# Glutaredoxin and a nanobody: eighteen questions about an interface

The target is a glutaredoxin from a Rickettsiales bacterium, one of a family of small thiol-redox proteins. The binder is a nanobody of 116 residues. Every structure and every binding effect described here is computed, not measured in a laboratory.

Target sequence: MKKISIFTSLICPYCTTAKKVLVEQGHDYREIIVDGDQNSKNIMIKKSGGRKTVPQIFIDDFHIGGCEDLINAVNTGFFDKKINEK

Starting nanobody: EVQLVESGGGQVETGGSLRLSCQASGSISFLLTMAWFRQRPGKEREFVATITISNDKTTYGSSVKGRFTISRDNAKSTVYLQMNSLKPEDTAVYYCYARSIFGFSWGQGTQVTVSS

Folding the sequences together gives this model.
């Protein structure tokens, strides 16, 4: 089963929107809050290939992107294709 | 749906200590995270400390790490911020923050003033 993770901050409207999109699509996710956690922020930056902002969404190790990227992936069917890959 | 009441603010000299409390009430069975933020004069609200309810994981803002400690008392639904080695730069209104599955809530804030 593929796992969805999202890196967020506590005060982050785009993070709230991204989580709403995931819930509306019926997906569970693991939230990693980066406030005060430089190690988690460094992991986010490394896994995203240099993105320093939140949110960043992943399916296992595959980087979907930020909030806009998630919405585009959902609207085009790419997200469903990616989550259902073997 | 979660109400937050802060207490424990006041005036203290540089090097002193204060302990802030935040009592949560209402729909508290679904709390995920509690945190402290502060707003220094002329600045935007900034992160101070957070605690994740499921596993008590804590993190701190860089300017307070090693001096402040967040903790909680699950039996009383209360979160604390122990502030040691206070500096004038710590003068701010301190806000309690809670996030649940239903949304988030802020307290009204408590003033902390650190004199030289």
């Amino acid at each position: 089963m593929k796992k969805i993770s999202i890196f967020t901050s506590l005060i982050c409207p785009y993070c709230t929107t991204a989580k709403k999109v995931l819930v509306e699509q019926g997906h569970d996710y693991r939230e990693i809050i980066v406030d005060g956690d430089q190690n988690s922020k460094n992991i986010m930056i490394k896994k995203s290939g240099g993105r320093k902002t939140v949110p960043q969404i992943f399916i296992d190790d595959f980087h979907i992107g930020g909030c806009e990227d998630l919405i585009n992936a959902v609207n085009t069917g790419f997200f469903d294709k990616k989550i259902n890959e073997k | 749906e979660v109400q937050l009441v802060e207490s424990g603010g006041g005036q203290v000299e540089t090097g002193g200590s204060l302990r802030l409390s935040c009592q949560a009430s209402g729909s508290i069975s679904f709390l995920l995270t509690m945190a402290w933020f502060r707003q220094r004069p002329g600045k935007e609200r900034e992160f101070v400390a957070t605690i994740t309810i499921s596993n008590d994981k804590t993190t701190y803002g860089s300017s307070v790490k090693g001096r402040f400690t967040i903790s909680r008392d699950n039996a009383k639904s209360t979160v604390y911020l122990q502030m040691n080695s206070l500096k004038p730069e710590d003068t701010a209104v301190y806000y309690c923050y809670a996030r649940s599955i239903f949304g988030f809530s802020w307290g009204q804030g408590t003033q902390v003033t650190v004199s030289s």

Residues are numbered sequentially along each chain, not by an antibody numbering scheme.

In the starting model, the nanobody sits over the target's Leu10 and Ile11. Binder Thr33, Phe37, Phe47 and Tyr97 all lie against target Leu10, while Phe37 and Trp106 reach target Ile11. Around this greasy centre are polar contacts. Binder Lys57 forms a salt bridge with target Asp37, Thr59 hydrogen-bonds to the backbone of target Asp35, and Arg99 pairs with target Glu31 while lying close to target Lys19, which has the same charge.

The template is the best design so far. Each variant is compared with it, and replaces it only if predicted to be better.

## 1. p.Tyr97Gly

Q: Tyr97 is in CDR3. What does the swap p.Tyr97Gly do to the starting template?

A: Predicted affinity falls, so the template stays as it was. Tyr97 lies against target Leu10 and hydrogen-bonds to its backbone. Glycine has no side chain to do either, which probably explains the loss, though the model does not place residue 97 reliably after the swap.

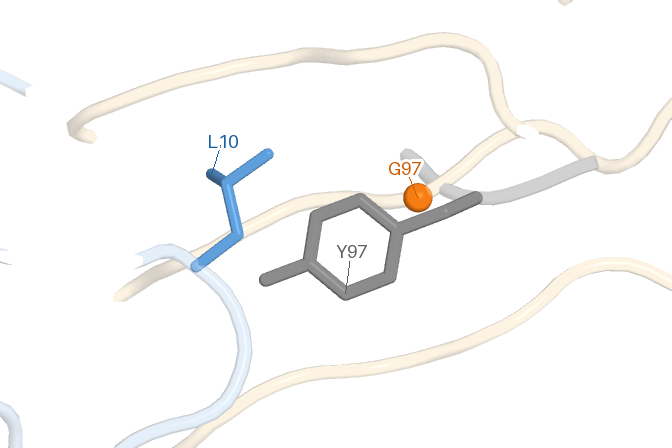
Close-up of p.Tyr97Gly near target Leu10, with the old side chain in gray, the new one in orange and the target in blue. The close-ups each come from a single predicted structure, whose polar contacts are dashed; some don't hold up in repeat predictions, and the text doesn't count them.

## 2. p.Tyr97Trp

Q: What if the same CDR3 position receives a larger aromatic ring, through p.Tyr97Trp?

A: This swap is predicted to be harmful, and the template keeps Tyr97. The tyrosine's packing and hydrogen bond at target Leu10 are again the contacts at stake, and the tryptophan's own position is uncertain. Tryptophan is aromatic but bulkier and lacks tyrosine's hydroxyl, so a poorer fit is a reasonable inference.

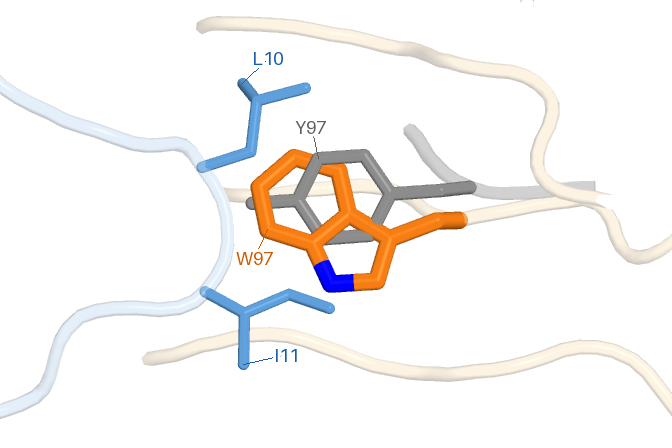
Close-up of p.Tyr97Trp, with target Leu10 and Ile11 drawn.

## 3. p.Thr33Val

Q: Thr33 is in CDR1. How does the template respond to p.Thr33Val?

A: Predicted binding is improved, and Val33 joins the template. Thr33 packs against target Leu10; Val33 touches both Leu10 and Ile33 of the target, but only lightly. Valine is about the size of threonine without the hydroxyl, so a less polar side chain probably suits these greasy neighbours better.

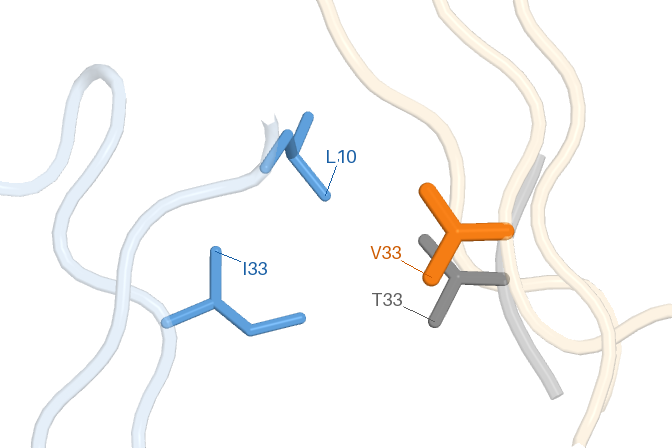
Close-up of p.Thr33Val beside target Leu10 and Ile33.

## 4. p.Thr50Leu + p.Arg99Thr

Q: Two swaps now arrive together, p.Thr50Leu in CDR2 and p.Arg99Thr in CDR3. What is their joint effect?

A: Predicted affinity falls sharply, and neither swap is kept. In the template, Thr50 lightly touches target Leu10, while Arg99 has its salt bridge with target Glu31 and its uneasy closeness to target Lys19. Neither new side chain is placed with confidence. Losing the salt bridge may contribute, but this pair cannot show which swap does the damage.

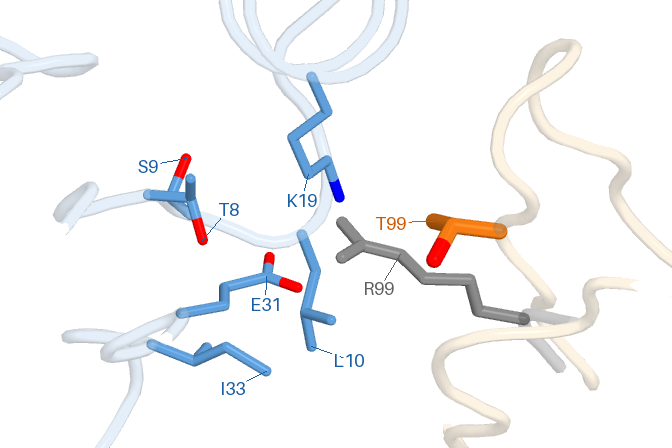
Close-up of p.Arg99Thr from the double variant, with target Lys19, Glu31 and Ile33 among the residues drawn.

## 5. p.Thr50Ile

Q: Position 50 in CDR2 is now changed alone. What does p.Thr50Ile do?

A: It is predicted to be very harmful, and Thr50 remains. The threonine makes only a slight contact with target Leu10, and the isoleucine's placement is unreliable. Isoleucine is larger and fully nonpolar, so the site may have little room for extra greasy bulk. That would also fit the previous variant, without proving that Leu50 was to blame there.

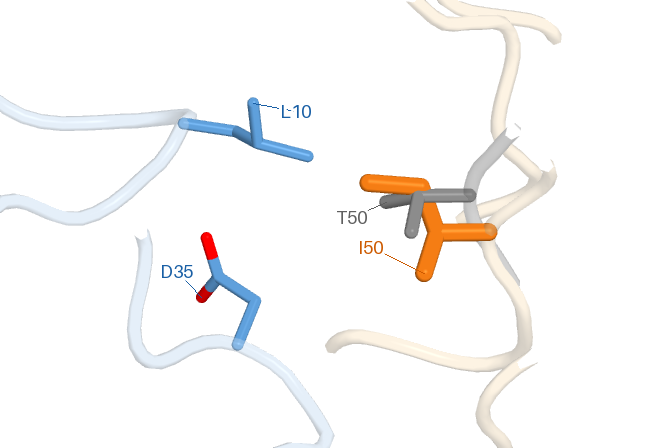
Close-up of p.Thr50Ile, with target Leu10 and Asp35 drawn.

## 6. p.Val33Gly

Q: Back in CDR1, what follows if the template's Val33 loses its side chain through p.Val33Gly?

A: Predicted binding is greatly reduced, so the template keeps Val33. The valine's light contacts with target Leu10 and Ile33 cannot be made by a glycine side chain, and the variant's pose is uncertain. The likely reason is lost nonpolar surface, perhaps with added flexibility in the loop.

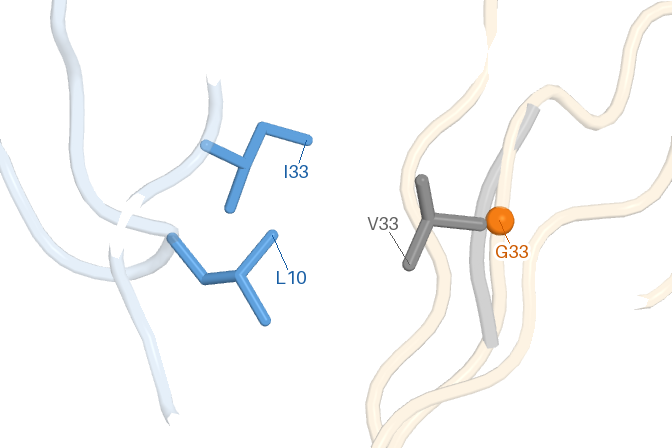
Close-up of p.Val33Gly laid onto the earlier design's pose, with target Leu10 and Ile33 drawn.

## 7. p.Val33Leu

Q: And if position 33 is instead given a longer greasy side chain, by p.Val33Leu?

A: This swap is predicted to be harmless, with no clear change, and Val33 stays in the template. Val33 brushes target Leu10 and Ile33, whereas Leu33 packs more firmly on Leu10 but has no listed contact with Ile33. Both residues are nonpolar, which is probably why one can stand in for the other.

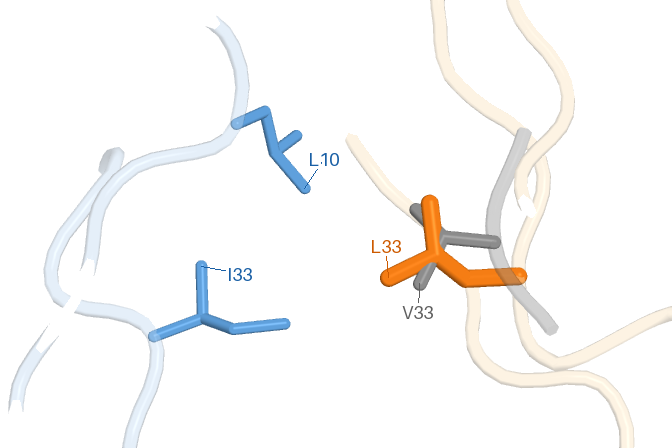
Close-up of p.Val33Leu, with target Leu10 and Ile33 drawn.

## 8. p.Arg99Pro

Q: Arg99 in CDR3 is revisited, this time alone. What does p.Arg99Pro do?

A: Predicted affinity rises, and Pro99 joins the template. The salt bridge with target Glu31 goes, but so does the like charge near target Lys19. Pro99 itself only grazes target Leu10. Elsewhere, binder Val33 now packs on target Ile33, Tyr97 on Ile11 and Ile101 on Lys19. Relief from charge repulsion, together with these gains, may outweigh the lost salt bridge.

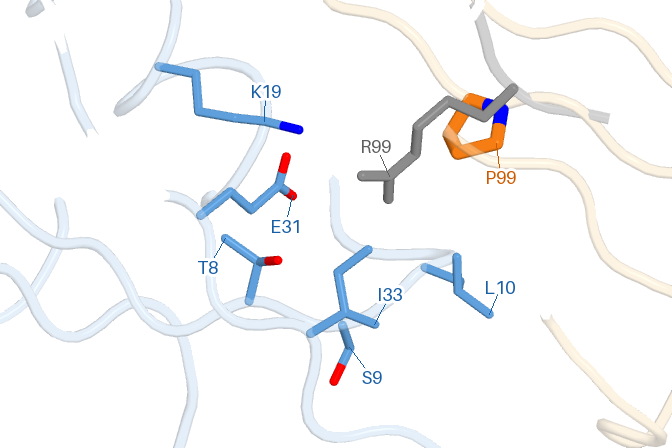
Close-up of p.Arg99Pro, with target Leu10, Lys19 and Glu31 among the residues drawn.

## 9. p.Ile101Gln

Q: Ile101 is also in CDR3. What does p.Ile101Gln do to the updated template?

A: Predicted binding is greatly reduced, and Ile101 stays. The isoleucine packs on target Lys19 and Val23; the glutamine has no reliable position. Glutamine is polar, so it is probably a poor replacement for a greasy side chain lying against Val23.

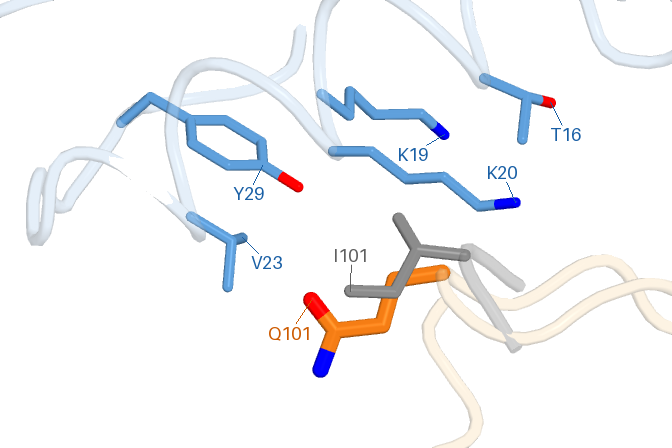
Close-up of p.Ile101Gln laid onto the earlier design's pose, with target Lys19, Lys20 and Val23 among the residues drawn.

## 10. p.Ser100Arg

Q: Next door in CDR3, what is the effect of p.Ser100Arg?

A: The swap is predicted to be very harmful, and the template keeps Ser100. Serine makes only a faint contact with target Thr16, and the arginine is not placed confidently. The neighbouring Ile101 lies against target Lys19, so a new positive charge in this area may be unwelcome.

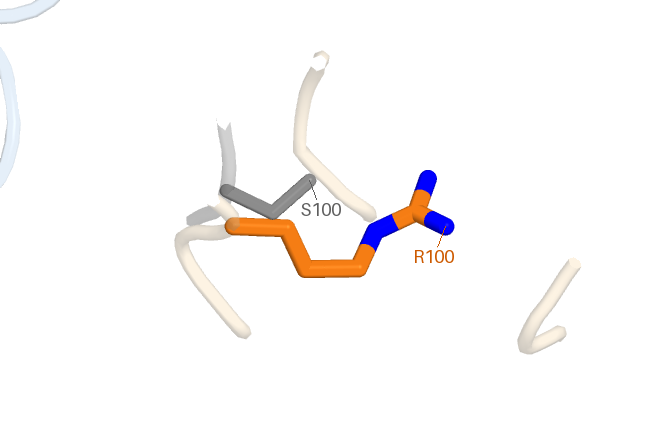
Close-up of p.Ser100Arg, where no target residue is close enough to be drawn.

## 11. p.Ser100Leu

Q: What if position 100 receives a large side chain without a charge, through p.Ser100Leu?

A: Predicted binding is essentially unchanged, and Ser100 remains in the template. The light touch on target Thr16 disappears and Leu100 makes no steady contact of its own, while binder Phe102 now packs on target Lys20. Since bulk is tolerated here, charge looks the likelier problem with arginine.

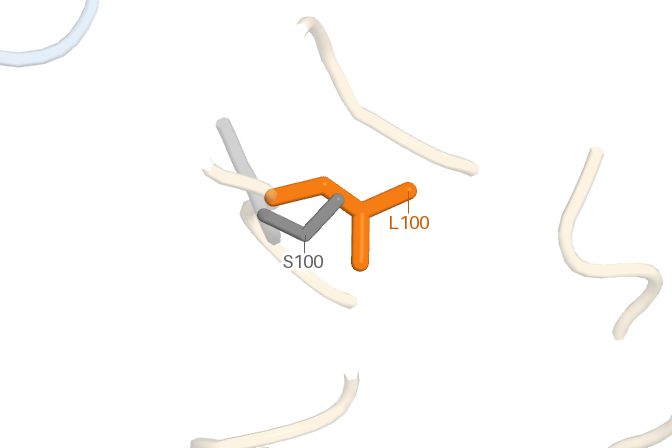
Close-up of p.Ser100Leu, where no target residue is close enough to be drawn.

## 12. p.Leu32Lys

Q: Leu32 is in CDR1, beside Val33. What does p.Leu32Lys do?

A: Predicted affinity rises, and Lys32 is carried forward. Yet neither the leucine nor the lysine makes a steady contact with the target in these models. The contacts therefore do not explain the gain.

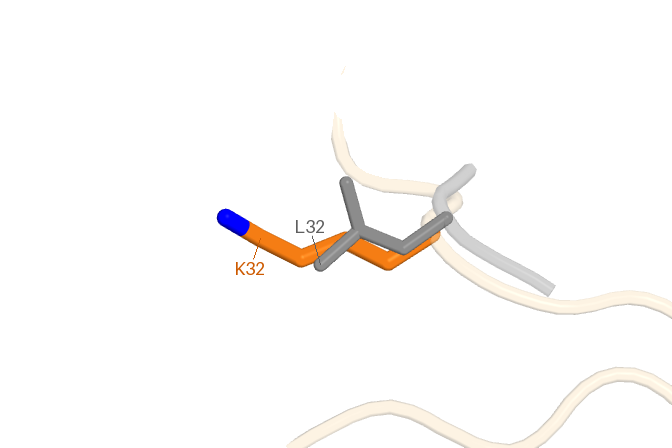
Close-up of p.Leu32Lys, where no target residue is close enough to be drawn.

## 13. p.Ile101Gln, again

Q: The template now carries Lys32. Does p.Ile101Gln in CDR3 behave any differently in this background?

A: No: it is again predicted to be very harmful, and Ile101 stays. As before, the packing on target Lys19 and Val23 is at stake and the glutamine's position is unreliable. The same inference holds, that a polar side chain suits this spot poorly, and Lys32 does not compensate.

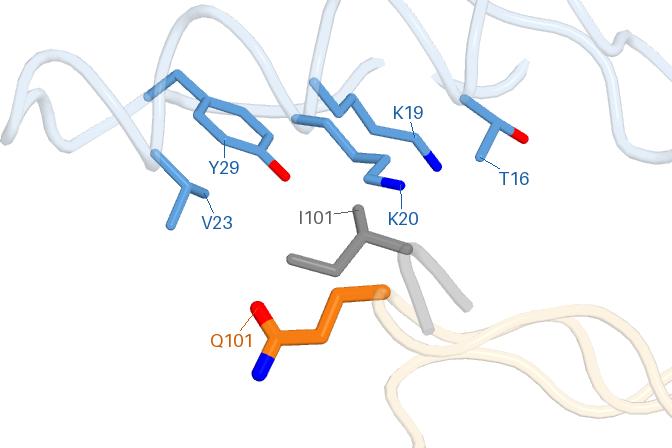
Close-up of p.Ile101Gln laid onto the earlier design's pose, with target Lys19, Lys20 and Val23 among the residues drawn.

## 14. p.Ala35Gly

Q: Ala35 lies at the end of CDR1. What happens with p.Ala35Gly, which removes a single methyl group?

A: Predicted affinity falls sharply, and Ala35 is kept. The alanine makes only a slight contact with target Leu10, and the glycine variant has no dependable pose. So small a contact hardly accounts for so large a drop; glycine's extra flexibility may add to it.

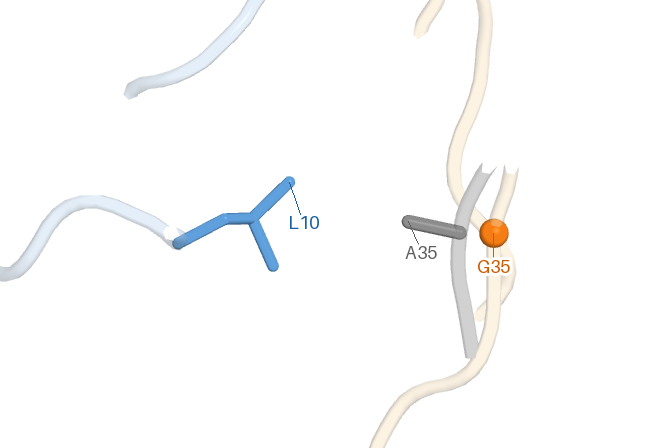
Close-up of p.Ala35Gly laid onto the earlier design's pose, with target Leu10 drawn.

## 15. p.Ile101Phe

Q: Position 101 in CDR3 has been tried with a polar residue. What about an aromatic one, p.Ile101Phe?

A: Predicted binding is reduced, though less severely than with glutamine, and the template keeps Ile101. The isoleucine packs on target Lys19 and Val23; the phenylalanine packs on Lys20 and Val23. Greasy contact survives, so the larger, flat ring probably fits less well than isoleucine.

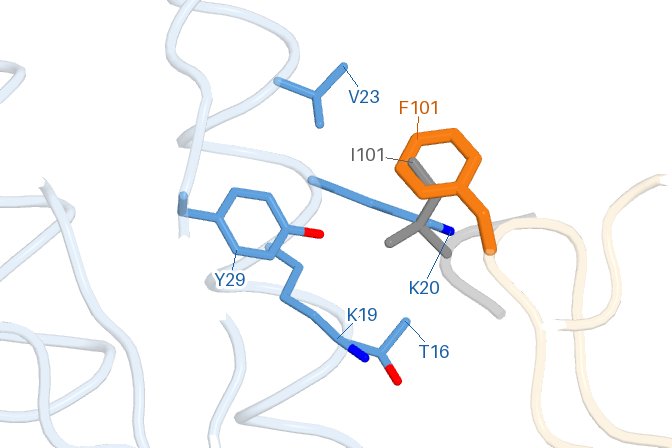
Close-up of p.Ile101Phe, with target Lys19, Lys20 and Val23 among the residues drawn.

## 16. p.Tyr97Gly + p.Phe102Tyr

Q: Two CDR3 swaps are made together, p.Tyr97Gly and p.Phe102Tyr. How does the pair fare in the current template?

A: The pair is predicted to be helpful, and both swaps enter the template. Tyr97 gives up its packing on target Leu10 and Ile11 and its hydrogen bond to the Leu10 backbone, and Gly97 makes no steady contact. Tyr102 just reaches target Thr16, where Phe102 had no steady contact. Meanwhile binder Lys32 gains a salt bridge with target Asp28 and packs on Tyr29, and Lys57 gains a hydrogen bond to Ser40. These polar gains may offset the loss, but neither swap can be credited alone. Tyr97Gly by itself was unfavourable in the starting design, a different background.

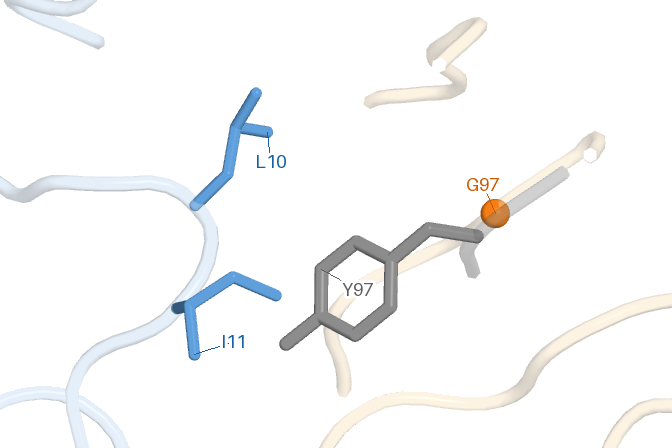
Close-up of p.Tyr97Gly from the double variant, with target Leu10 and Ile11 drawn.

## 17. p.Ala35His

Q: Ala35 in CDR1 has been made smaller. What if it is made larger, with p.Ala35His?

A: Predicted binding is greatly reduced, and Ala35 stays. In this template the alanine packs on target Leu10, and the histidine cannot be placed reliably. Histidine is much bulkier and more polar, so it probably does not fit against Leu10 as alanine does.

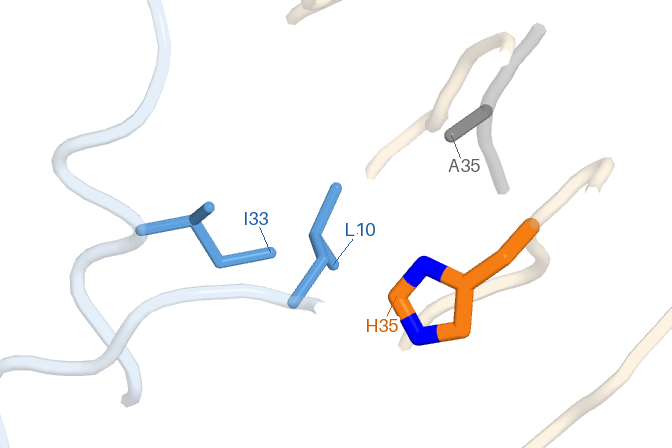
Close-up of p.Ala35His, with target Leu10 and Ile33 drawn.

## 18. p.Ile101Gln + p.Gly103Asn

Q: Finally, p.Ile101Gln returns alongside a CDR3 neighbour, p.Gly103Asn. What does the pair do?

A: Predicted affinity falls sharply, and the template is kept. Ile101 now packs on target Lys19, Lys20 and Val23, and Gly103 lightly touches Thr16; neither replacement has a dependable position. Loss of the greasy contact at 101 is a likely cause, given the earlier variants, but the share due to Asn103 is unknown.

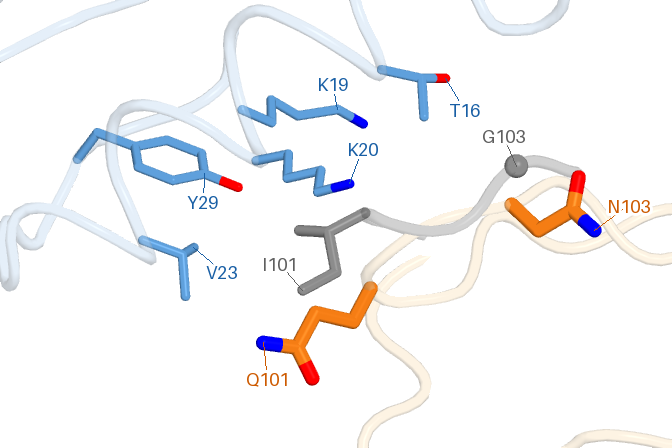
Close-up of p.Ile101Gln + p.Gly103Asn, with target Thr16, Lys19, Lys20 and Val23 among the residues drawn.

## The best design

The best design overall is the variant from question 16. It differs from the start by p.Leu32Lys, p.Thr33Val, p.Tyr97Gly, p.Arg99Pro and p.Phe102Tyr, and its predicted binding is far better than the start's. Its modelled interface is held with moderate confidence.

Final nanobody: EVQLVESGGGQVETGGSLRLSCQASGSISFLKVMAWFRQRPGKEREFVATITISNDKTTYGSSVKGRFTISRDNAKSTVYLQMNSLKPEDTAVYYCGAPSIYGFSWGQGTQVTVSS

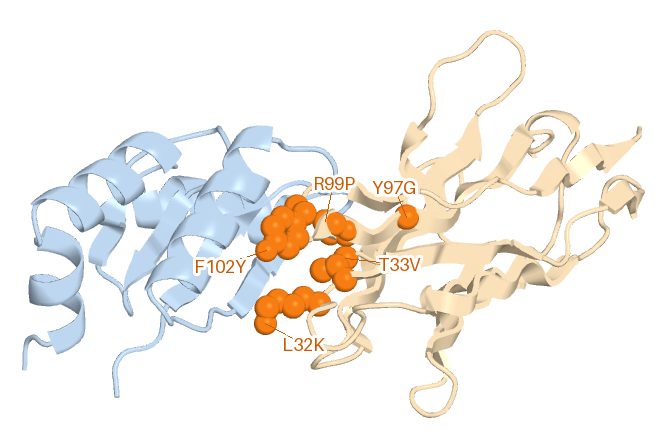
The whole final complex, with the target in pale blue, the binder in pale orange and the side chains that differ from the start as orange spheres.

## What this target wants from a binder

The predictions favor a greasy centre over target Leu10 and Ile11. Binder Phe37, Phe47, Phe104 and Trp106 supply aromatic surface there, though none of them was varied. Position 33 favors a nonpolar side chain: valine and leucine are about equal, and glycine is poor. Position 35 favors alanine, with both glycine and histidine much worse. Threonine is the best choice seen at position 50, where isoleucine is harmful and leucine failed only in a pair.

At position 101, beside target Lys19, Lys20 and Val23, the predictions favor isoleucine over phenylalanine, and strongly over glutamine. Position 100 accepts serine or leucine, but not arginine.

Around the rim, polar partners matter. In the final model, Lys32 and Lys57 pair with target Asp28 and Asp37, and Thr59 hydrogen-bonds to the Asp35 backbone. The last two were never varied, and the gain from Lys32 appeared before its contacts did. Proline is favored over arginine at position 99, so a salt bridge is not automatically worth keeping when a like charge sits nearby.

Position 97 stays open: tyrosine beats glycine and tryptophan in the starting design, yet glycine is acceptable later alongside Tyr102. The predictions advise against extra bulk at 35, polar side chains at 101 and added positive charge at 100.